# An antibody Fv against endoribonuclease YbeY

YbeY is a bacterial endoribonuclease involved in ribosomal RNA maturation. The target here came from the Patescibacteria group, and the site spanned several helices, strands and loops, mixing aromatic, aliphatic and charged side chains.

Target sequence: MSIRLEINNATKEKIDAKILKTAAKVFGKKMKINKQTVSVAFVDQAKIKKLNQQYRGLNRVTDVLSFADSGQSLGELIICYPQIKRQAKQMRQAIQTELVFIFIHGLLHLVGYDDATDKGRKEMTGLGKKLSNQILITN

Starting Fv: VH: QVQLVQSGAEVKKPGASVKVSCKASGYTFLRYHMHWVRQAPGQGLEWMGNIQLFFGRTNYAEKFKNRVTMTRDTSISTAYMELSRLRSDDTAVYYCARTLNNRYYDYWGQGTLVTVSS VL: DIVMTQSPLSLPVTPGEPASISCRSSQNVDPNNLINSPEWYLQKPGQSPQLLIYKISDRFSGVPDRFSGSGSGTDFTLKISRVEAEDVGVYYCFQRPLGSQTFGQGTKVEIK

Here is the predicted structure of the unmutated complex.
Amino acid sequence: MSIRLEINNATKEKIDAKILKTAAKVFGKKMKINKQTVSVAFVDQAKIKKLNQQYRGLNRVTDVLSFADSGQSLGELIICYPQIKRQAKQMRQAIQTELVFIFIHGLLHLVGYDDATDKGRKEMTGLGKKLSNQILITN
Amino acid sequence: QVQLVQSGAEVKKPGASVKVSCKASGYTFLRYHMHWVRQAPGQGLEWMGNIQLFFGRTNYAEKFKNRVTMTRDTSISTAYMELSRLRSDDTAVYYCARTLNNRYYDYWGQGTLVTVSS
Amino acid sequence: DIVMTQSPLSLPVTPGEPASISCRSSQNVDPNNLINSPEWYLQKPGQSPQLLIYKISDRFSGVPDRFSGSGSGTDFTLKISRVEAEDVGVYYCFQRPLGSQTFGQGTKVEIK
């Protein structure tokens, strides 16, 4: 069981696609997802700020926006890599650790998890940490 | 305060088309998907398709894909479903319903009766 | 495609008594898979459908605790511990495998 991952990097940053493919494989197995695609686009801070304003009405940078689909595509994740780097530094974590966590968080939103309630937040955080740890161990 | 208000009942002849509207209010329209579900008299619920409102991407049930078009006008927070080449068995109540991504249907429109008769 | 089969299709009840509705999916459901988890909807006479239960057993906001959902594998149940007159209507189980949206046939609950 696997998710077909398509990555478009619109930044000058080098991004380790191997870890994201591992993450998608672990996630797809856990969620019993097979043969659906996820599109990932890495963008700069200006681009994601504009998208965040249009999509959520918030004029600020965010780490990820999730645009679900309900067909053959599971949806699209827009990720701000500079924001990932900043968050990793603030938490004294490797960039890859934060990238995996934010990617998994985005996937959970695509499949219908929500963190607007306490119950939803606890479920997403717990599952997100569990899957992220599994992914990082398998390298 | 979330509301989905649909256009009024329609009477159509076979071969015609119908376009039903669903006006959303009380929430951020673009964050959601809009689904269309119909119910023939005395029958169950039948999913027709949806539109992802931010990008305007659509997914149609196989039964309807050659006759249905789903669109939206983001400036007035309104979704549309158009069904062409109507037949008498298209007589039904047509509902719009929203989802946040792949979550449940939390709000439904009031329904629009479309009657197809010769 | 997934087929959702409800039983019974008609359920006459006396107010104050329990009611139980079964739904069988043609595909196994993993409890950790939110996408495929069954949902239950109620359509009261003359009204649009409304969500009762999602993720097998989670009550939607504002749904009374007399409604409960359970099940695993292919078999799922909605229970009403004490039916009230306002609970009459048609109950639908529902599943959304990615790309497909499937309702059961419905169970009409009515006062006898």

Residues are numbered sequentially along each chain, not by an antibody convention. All structures and effects described here came from prediction, not measurement, and real binding may differ. Each candidate carried one swap and was compared with the current lead, initially the starting Fv.

## Heavy-chain Asn101Ile

Asn101, in CDR-H3, lay against target Ala68 and hydrogen-bonded to the backbone of Ala68 and His109. The Asn101Ile variant was predicted to bind less avidly than the current lead and was dropped.

Isoleucine touched His109 but had no polar group to satisfy the target's backbone, which probably explained the decline. Elsewhere, heavy-chain Arg31 left target Arg56, and light-chain Asp30 lost its salt bridge to target Lys32.

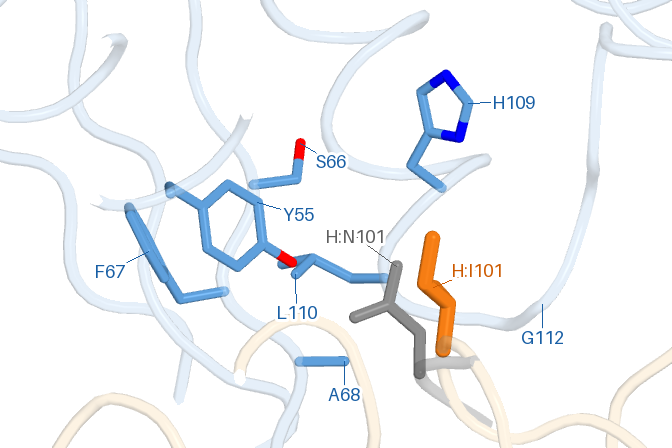
Heavy-chain Asn101Ile is shown with target Ala68 and His109, with the old side chain gray, the new one orange and target residues blue. Throughout, dashed lines are the polar contacts of just the one model drawn; a bond that most other predictions lack is treated as absent in the text.

## Heavy-chain Asn50Gln

Asn50, in CDR-H2, hydrogen-bonded to target Ser70. Introduced into this binder, Asn50Gln was a neutral change for predicted binding and was not kept.

The longer amide only grazed Ser70, and heavy-chain Asn59 lost its hydrogen bond to target Asp69. These bonds at the loop apparently contributed little.

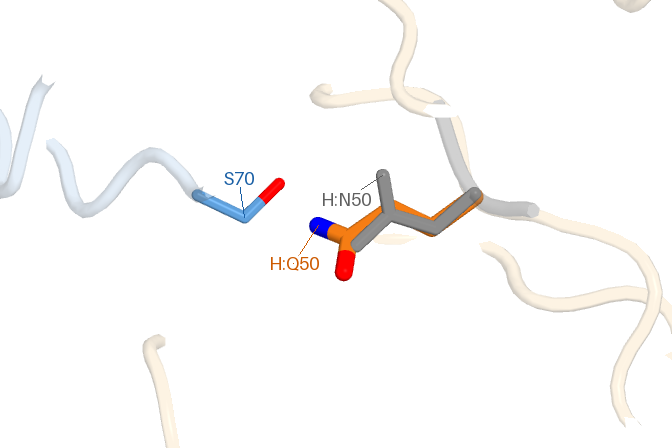
Heavy-chain Asn50Gln is shown with target Ser70.

## Light-chain Asn33Glu

Asn33, in CDR-L1, rested on target Met31 and hydrogen-bonded to its backbone. After Asn33Glu, the binder was expected to hold the target more loosely than the current lead, which stayed in place.

Glutamate met target Lys32 instead, without forming a salt bridge, and heavy-chain Arg31 again left target Arg56. A carboxylate cannot donate a hydrogen bond, so it probably could not replace the amide's fit against Met31.

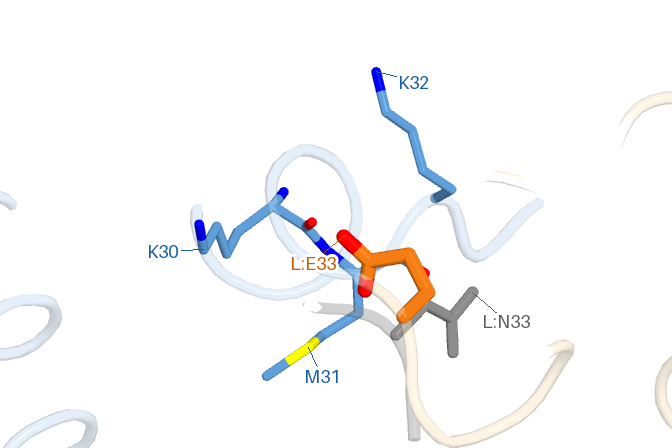
Light-chain Asn33Glu is shown with target Lys30, Met31 and Lys32.

## Heavy-chain Thr28Ile

Thr28, in CDR-H1, only brushed target Tyr55. For the candidate carrying Thr28Ile, computed association was favored over the current lead, and it became the new lead.

Isoleucine settled against target Arg56, whose long hydrocarbon stem can accommodate a nonpolar neighbor despite its charged tip. This added packing was a plausible source of the gain, although light-chain Ile35 also acquired a main-chain hydrogen bond with target Val111.

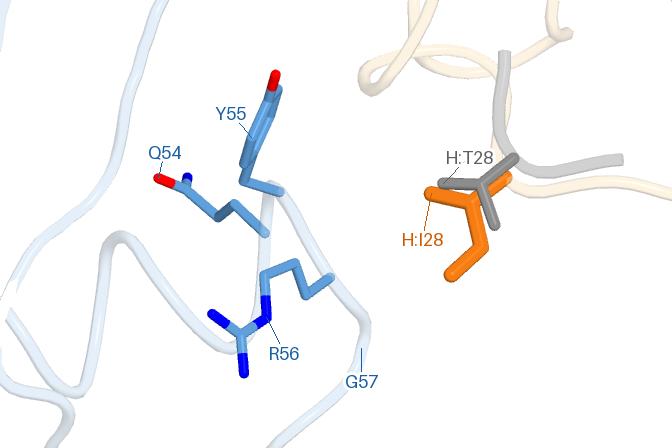
Heavy-chain Thr28Ile is shown with target Tyr55 and Arg56.

## Heavy-chain Gln52Phe

Gln52, in CDR-H2, made glancing contact with target Phe67 and Ala68. The predicted effect of Gln52Phe on binding, judged against the current lead, was a reduction, and the swap was discarded.

The ring did pack against Phe67, but heavy-chain Asn101 lost its hydrogen bond to the Ala68 backbone. The added bulk may have disturbed a polar interaction worth more than the aromatic contact.

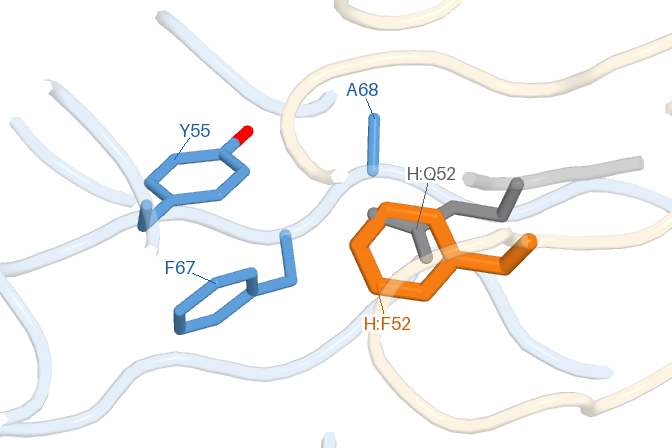
Heavy-chain Gln52Phe is shown with target Tyr55, Phe67 and Ala68.

## Heavy-chain Leu100Met

Leu100, in CDR-H3, scarcely reached target Asp114. The Leu100Met variant was predicted to bind about as well as the current lead, so leucine remained.

Methionine found no lasting contact with the target. Exchanging one nonpolar side chain for another at the margin of the interface probably left little to gain or lose.

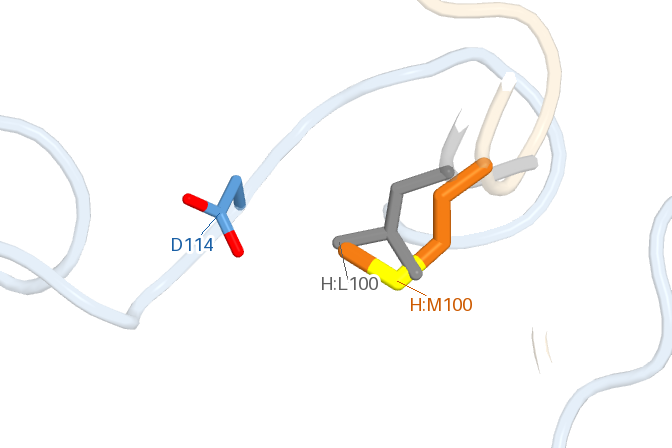
Heavy-chain Leu100Met is shown with target Asp114.

## Light-chain Asp30Glu

Asp30, in CDR-L1, lay against target Lys32 and formed a salt bridge with it. In the model, Asp30Glu was neutral for binding, and it was not adopted.

Glutamate preserved both interactions, perhaps because lysine is flexible enough to meet either acid. Contacts appeared elsewhere with target Gly71, Leu74 and Glu76, while light-chain Asn32 lost its backbone hydrogen bond to target Tyr113, with no evident net benefit.

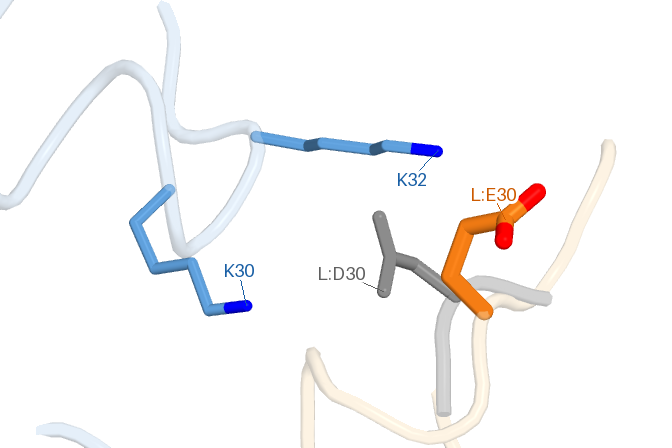
Light-chain Asp30Glu is shown with target Lys30 and Lys32.

## Light-chain Asn32Thr

In the current lead, Asn32 of CDR-L1 hydrogen-bonded through its backbone to target Tyr113. After Asn32Thr, the binder was expected to hold on about as tightly as before, and the lead was unchanged.

Threonine kept that bond, which did not require a particular side chain, and added contact with target Met31. The surface buried by so short a residue was presumably too small to matter.

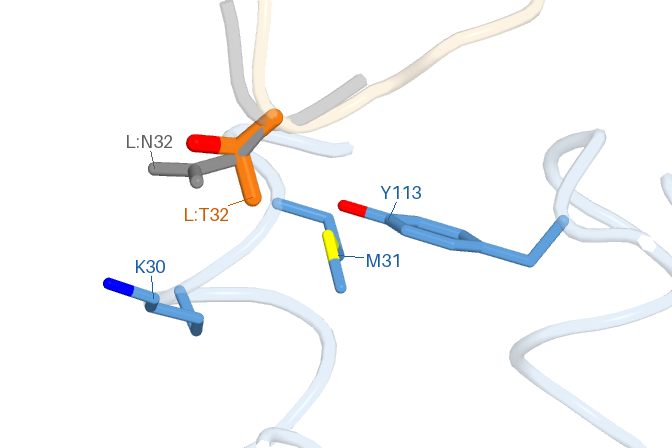
Light-chain Asn32Thr is shown with target Lys30, Met31 and Tyr113.

## Light-chain Lys55Arg

Lys55, in CDR-L2, formed a salt bridge with Glu123 on a target helix. With Lys55Arg, predicted association was favored over the current lead, and the swap was carried forward alongside heavy-chain Thr28Ile.

Arginine bridged to the same glutamate, so the contacts alone did not explain the gain. Its longer reach and planar guanidinium group may have suited the carboxylate better.

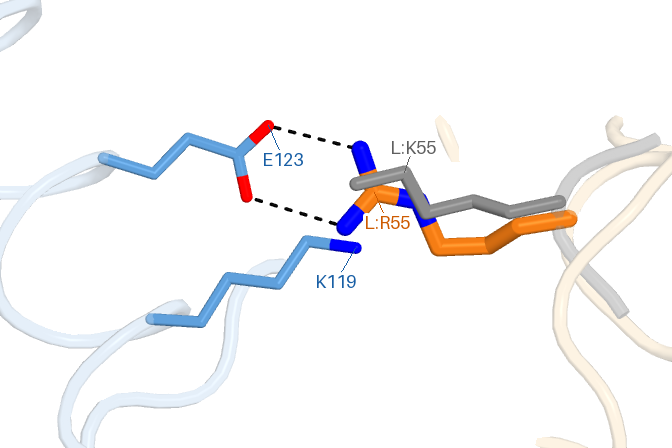
Light-chain Lys55Arg is shown with target Lys119 and Glu123.

## Light-chain Asn33Tyr

Asn33 still sat against target Met31, hydrogen-bonded to its backbone. Judged against the current lead, the computed effect of Asn33Tyr was a reduction in binding, and asparagine stayed.

Tyrosine covered target Lys30 and Met31 and bonded to the Lys30 backbone instead, while heavy-chain His33 gained contact with target Asp69. However, light-chain Leu34 and Ile35 lost their main-chain hydrogen bonds with target Val111, suggesting that the ring had shifted CDR-L1. Like glutamate, tyrosine gave up the bond to Met31.

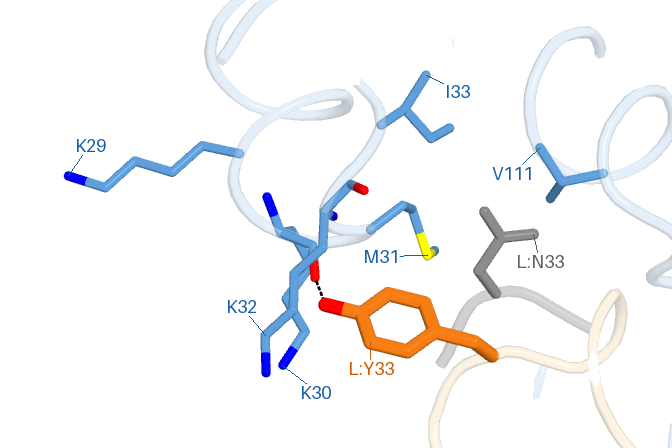
Light-chain Asn33Tyr is shown with target Lys30, Met31 and Val111.

## Light-chain Asn32Leu

The steady contact of Asn32 remained its backbone hydrogen bond to target Tyr113. The Asn32Leu variant was predicted to bind more avidly than the current lead and replaced it.

Leucine retained that bond and nestled against both Lys30 and Met31 of the target. Methionine and the stem of lysine offer a nonpolar surface, and leucine probably covered enough of it to help where the shorter threonine had not.

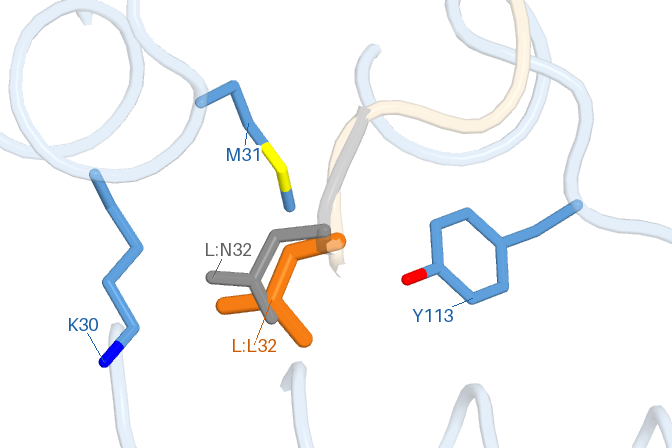
Light-chain Asn32Leu is shown with target Lys30, Met31 and Tyr113.

## Heavy-chain Phe54His

Phe54, in CDR-H2, packed among target Leu51, Gln54, Tyr55 and Phe67. Introduced into this binder, Phe54His was a large setback for predicted binding and was rejected.

Histidine still met Tyr55 and Phe67 but no longer reached Leu51 or Gln54. Its smaller, more polar ring probably filled this largely hydrophobic patch poorly and cost more to strip of water.

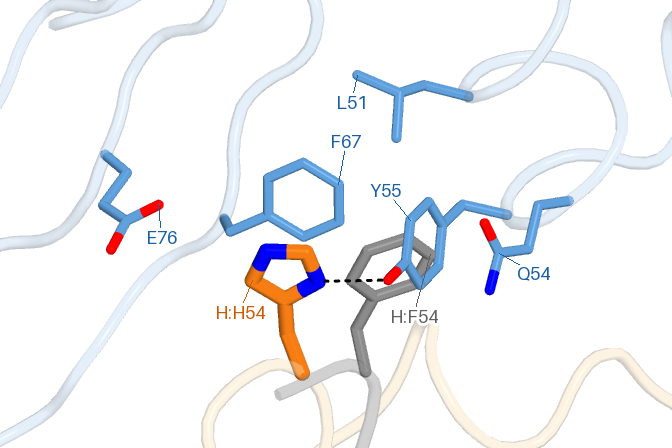
Heavy-chain Phe54His is shown with target Leu51, Gln54, Tyr55 and Phe67.

## Heavy-chain Ile28Leu

Ile28, introduced earlier in CDR-H1, leaned on target Arg56. After Ile28Leu, the modelled binder held the target about as tightly as the current lead, which kept its isoleucine.

Leucine made the same contact. Size and nonpolar character therefore seemed to matter more here than where the side chain branched.

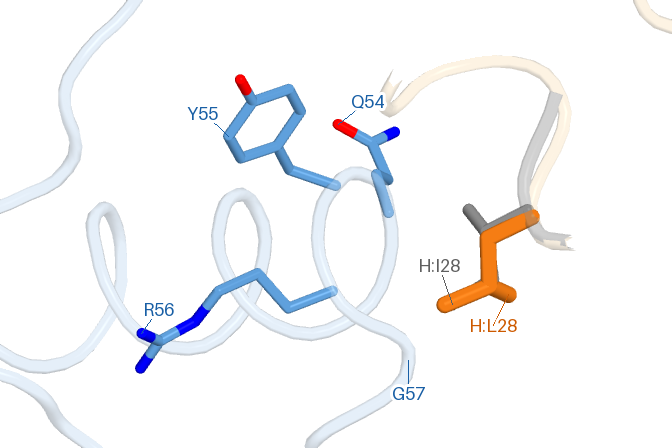
Heavy-chain Ile28Leu is shown with target Tyr55 and Arg56.

## Light-chain Asp30Asn

Asp30 was still paired with target Lys32 through packing and a salt bridge. For the candidate carrying Asp30Asn, predicted association was on par with the current lead, and the swap was not retained.

Asparagine lost the salt bridge but stayed against Lys32 and hydrogen-bonded to the backbone of target Lys30 and Met31. Either these bonds compensated, or the charge pair had been worth little.

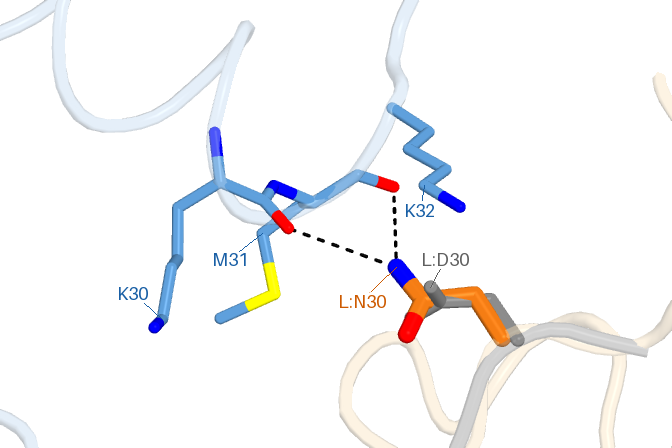
Light-chain Asp30Asn is shown with target Lys30, Met31 and Lys32.

## The resulting design

The best design combined heavy-chain Thr28Ile with light-chain Lys55Arg and Asn32Leu. It was predicted to bind far better than the starting Fv, and its interface was modelled with confidence.

Final Fv: VH: QVQLVQSGAEVKKPGASVKVSCKASGYIFLRYHMHWVRQAPGQGLEWMGNIQLFFGRTNYAEKFKNRVTMTRDTSISTAYMELSRLRSDDTAVYYCARTLNNRYYDYWGQGTLVTVSS VL: DIVMTQSPLSLPVTPGEPASISCRSSQNVDPLNLINSPEWYLQKPGQSPQLLIYRISDRFSGVPDRFSGSGSGTDFTLKISRVEAEDVGVYYCFQRPLGSQTFGQGTKVEIK

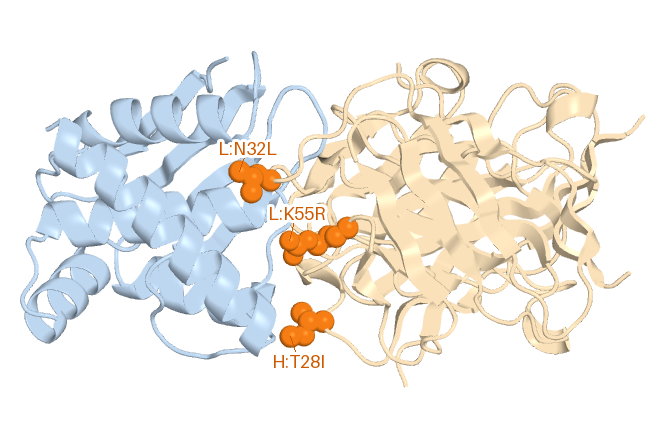
The whole final complex is shown with the target pale blue, the binder pale orange and the side chains that differ from the start as orange spheres.

## What the target asked of a binder

The predictions favored a large hydrophobic ring at heavy-chain position 54, against target Leu51, Gln54, Tyr55 and Phe67. They also favored asparagine at heavy-chain 101 and light-chain 33, where small amides bonded to the backbone of target Ala68 and Met31, respectively.

Predicted gains came from upgrading modest contacts: isoleucine or leucine at heavy-chain 28 against target Arg56, leucine at light-chain 32 against target Lys30 and Met31, and arginine at light-chain 55 opposite target Glu123. Light-chain 30 and heavy-chain 50 and 100 tolerated the conservative swaps tried. Salt bridges from heavy-chain Arg57 and Arg103 and light-chain Asp58 to target Asp69, Asp114 and Lys119, respectively, were present at both start and finish but went untested.

Above all, the predictions argued against a smaller, polar ring at heavy-chain 54. They also disfavored removing the amide at heavy-chain 101 or light-chain 33, and adding aromatic bulk at heavy-chain 52, where new packing came at the expense of a hydrogen bond to the target's backbone.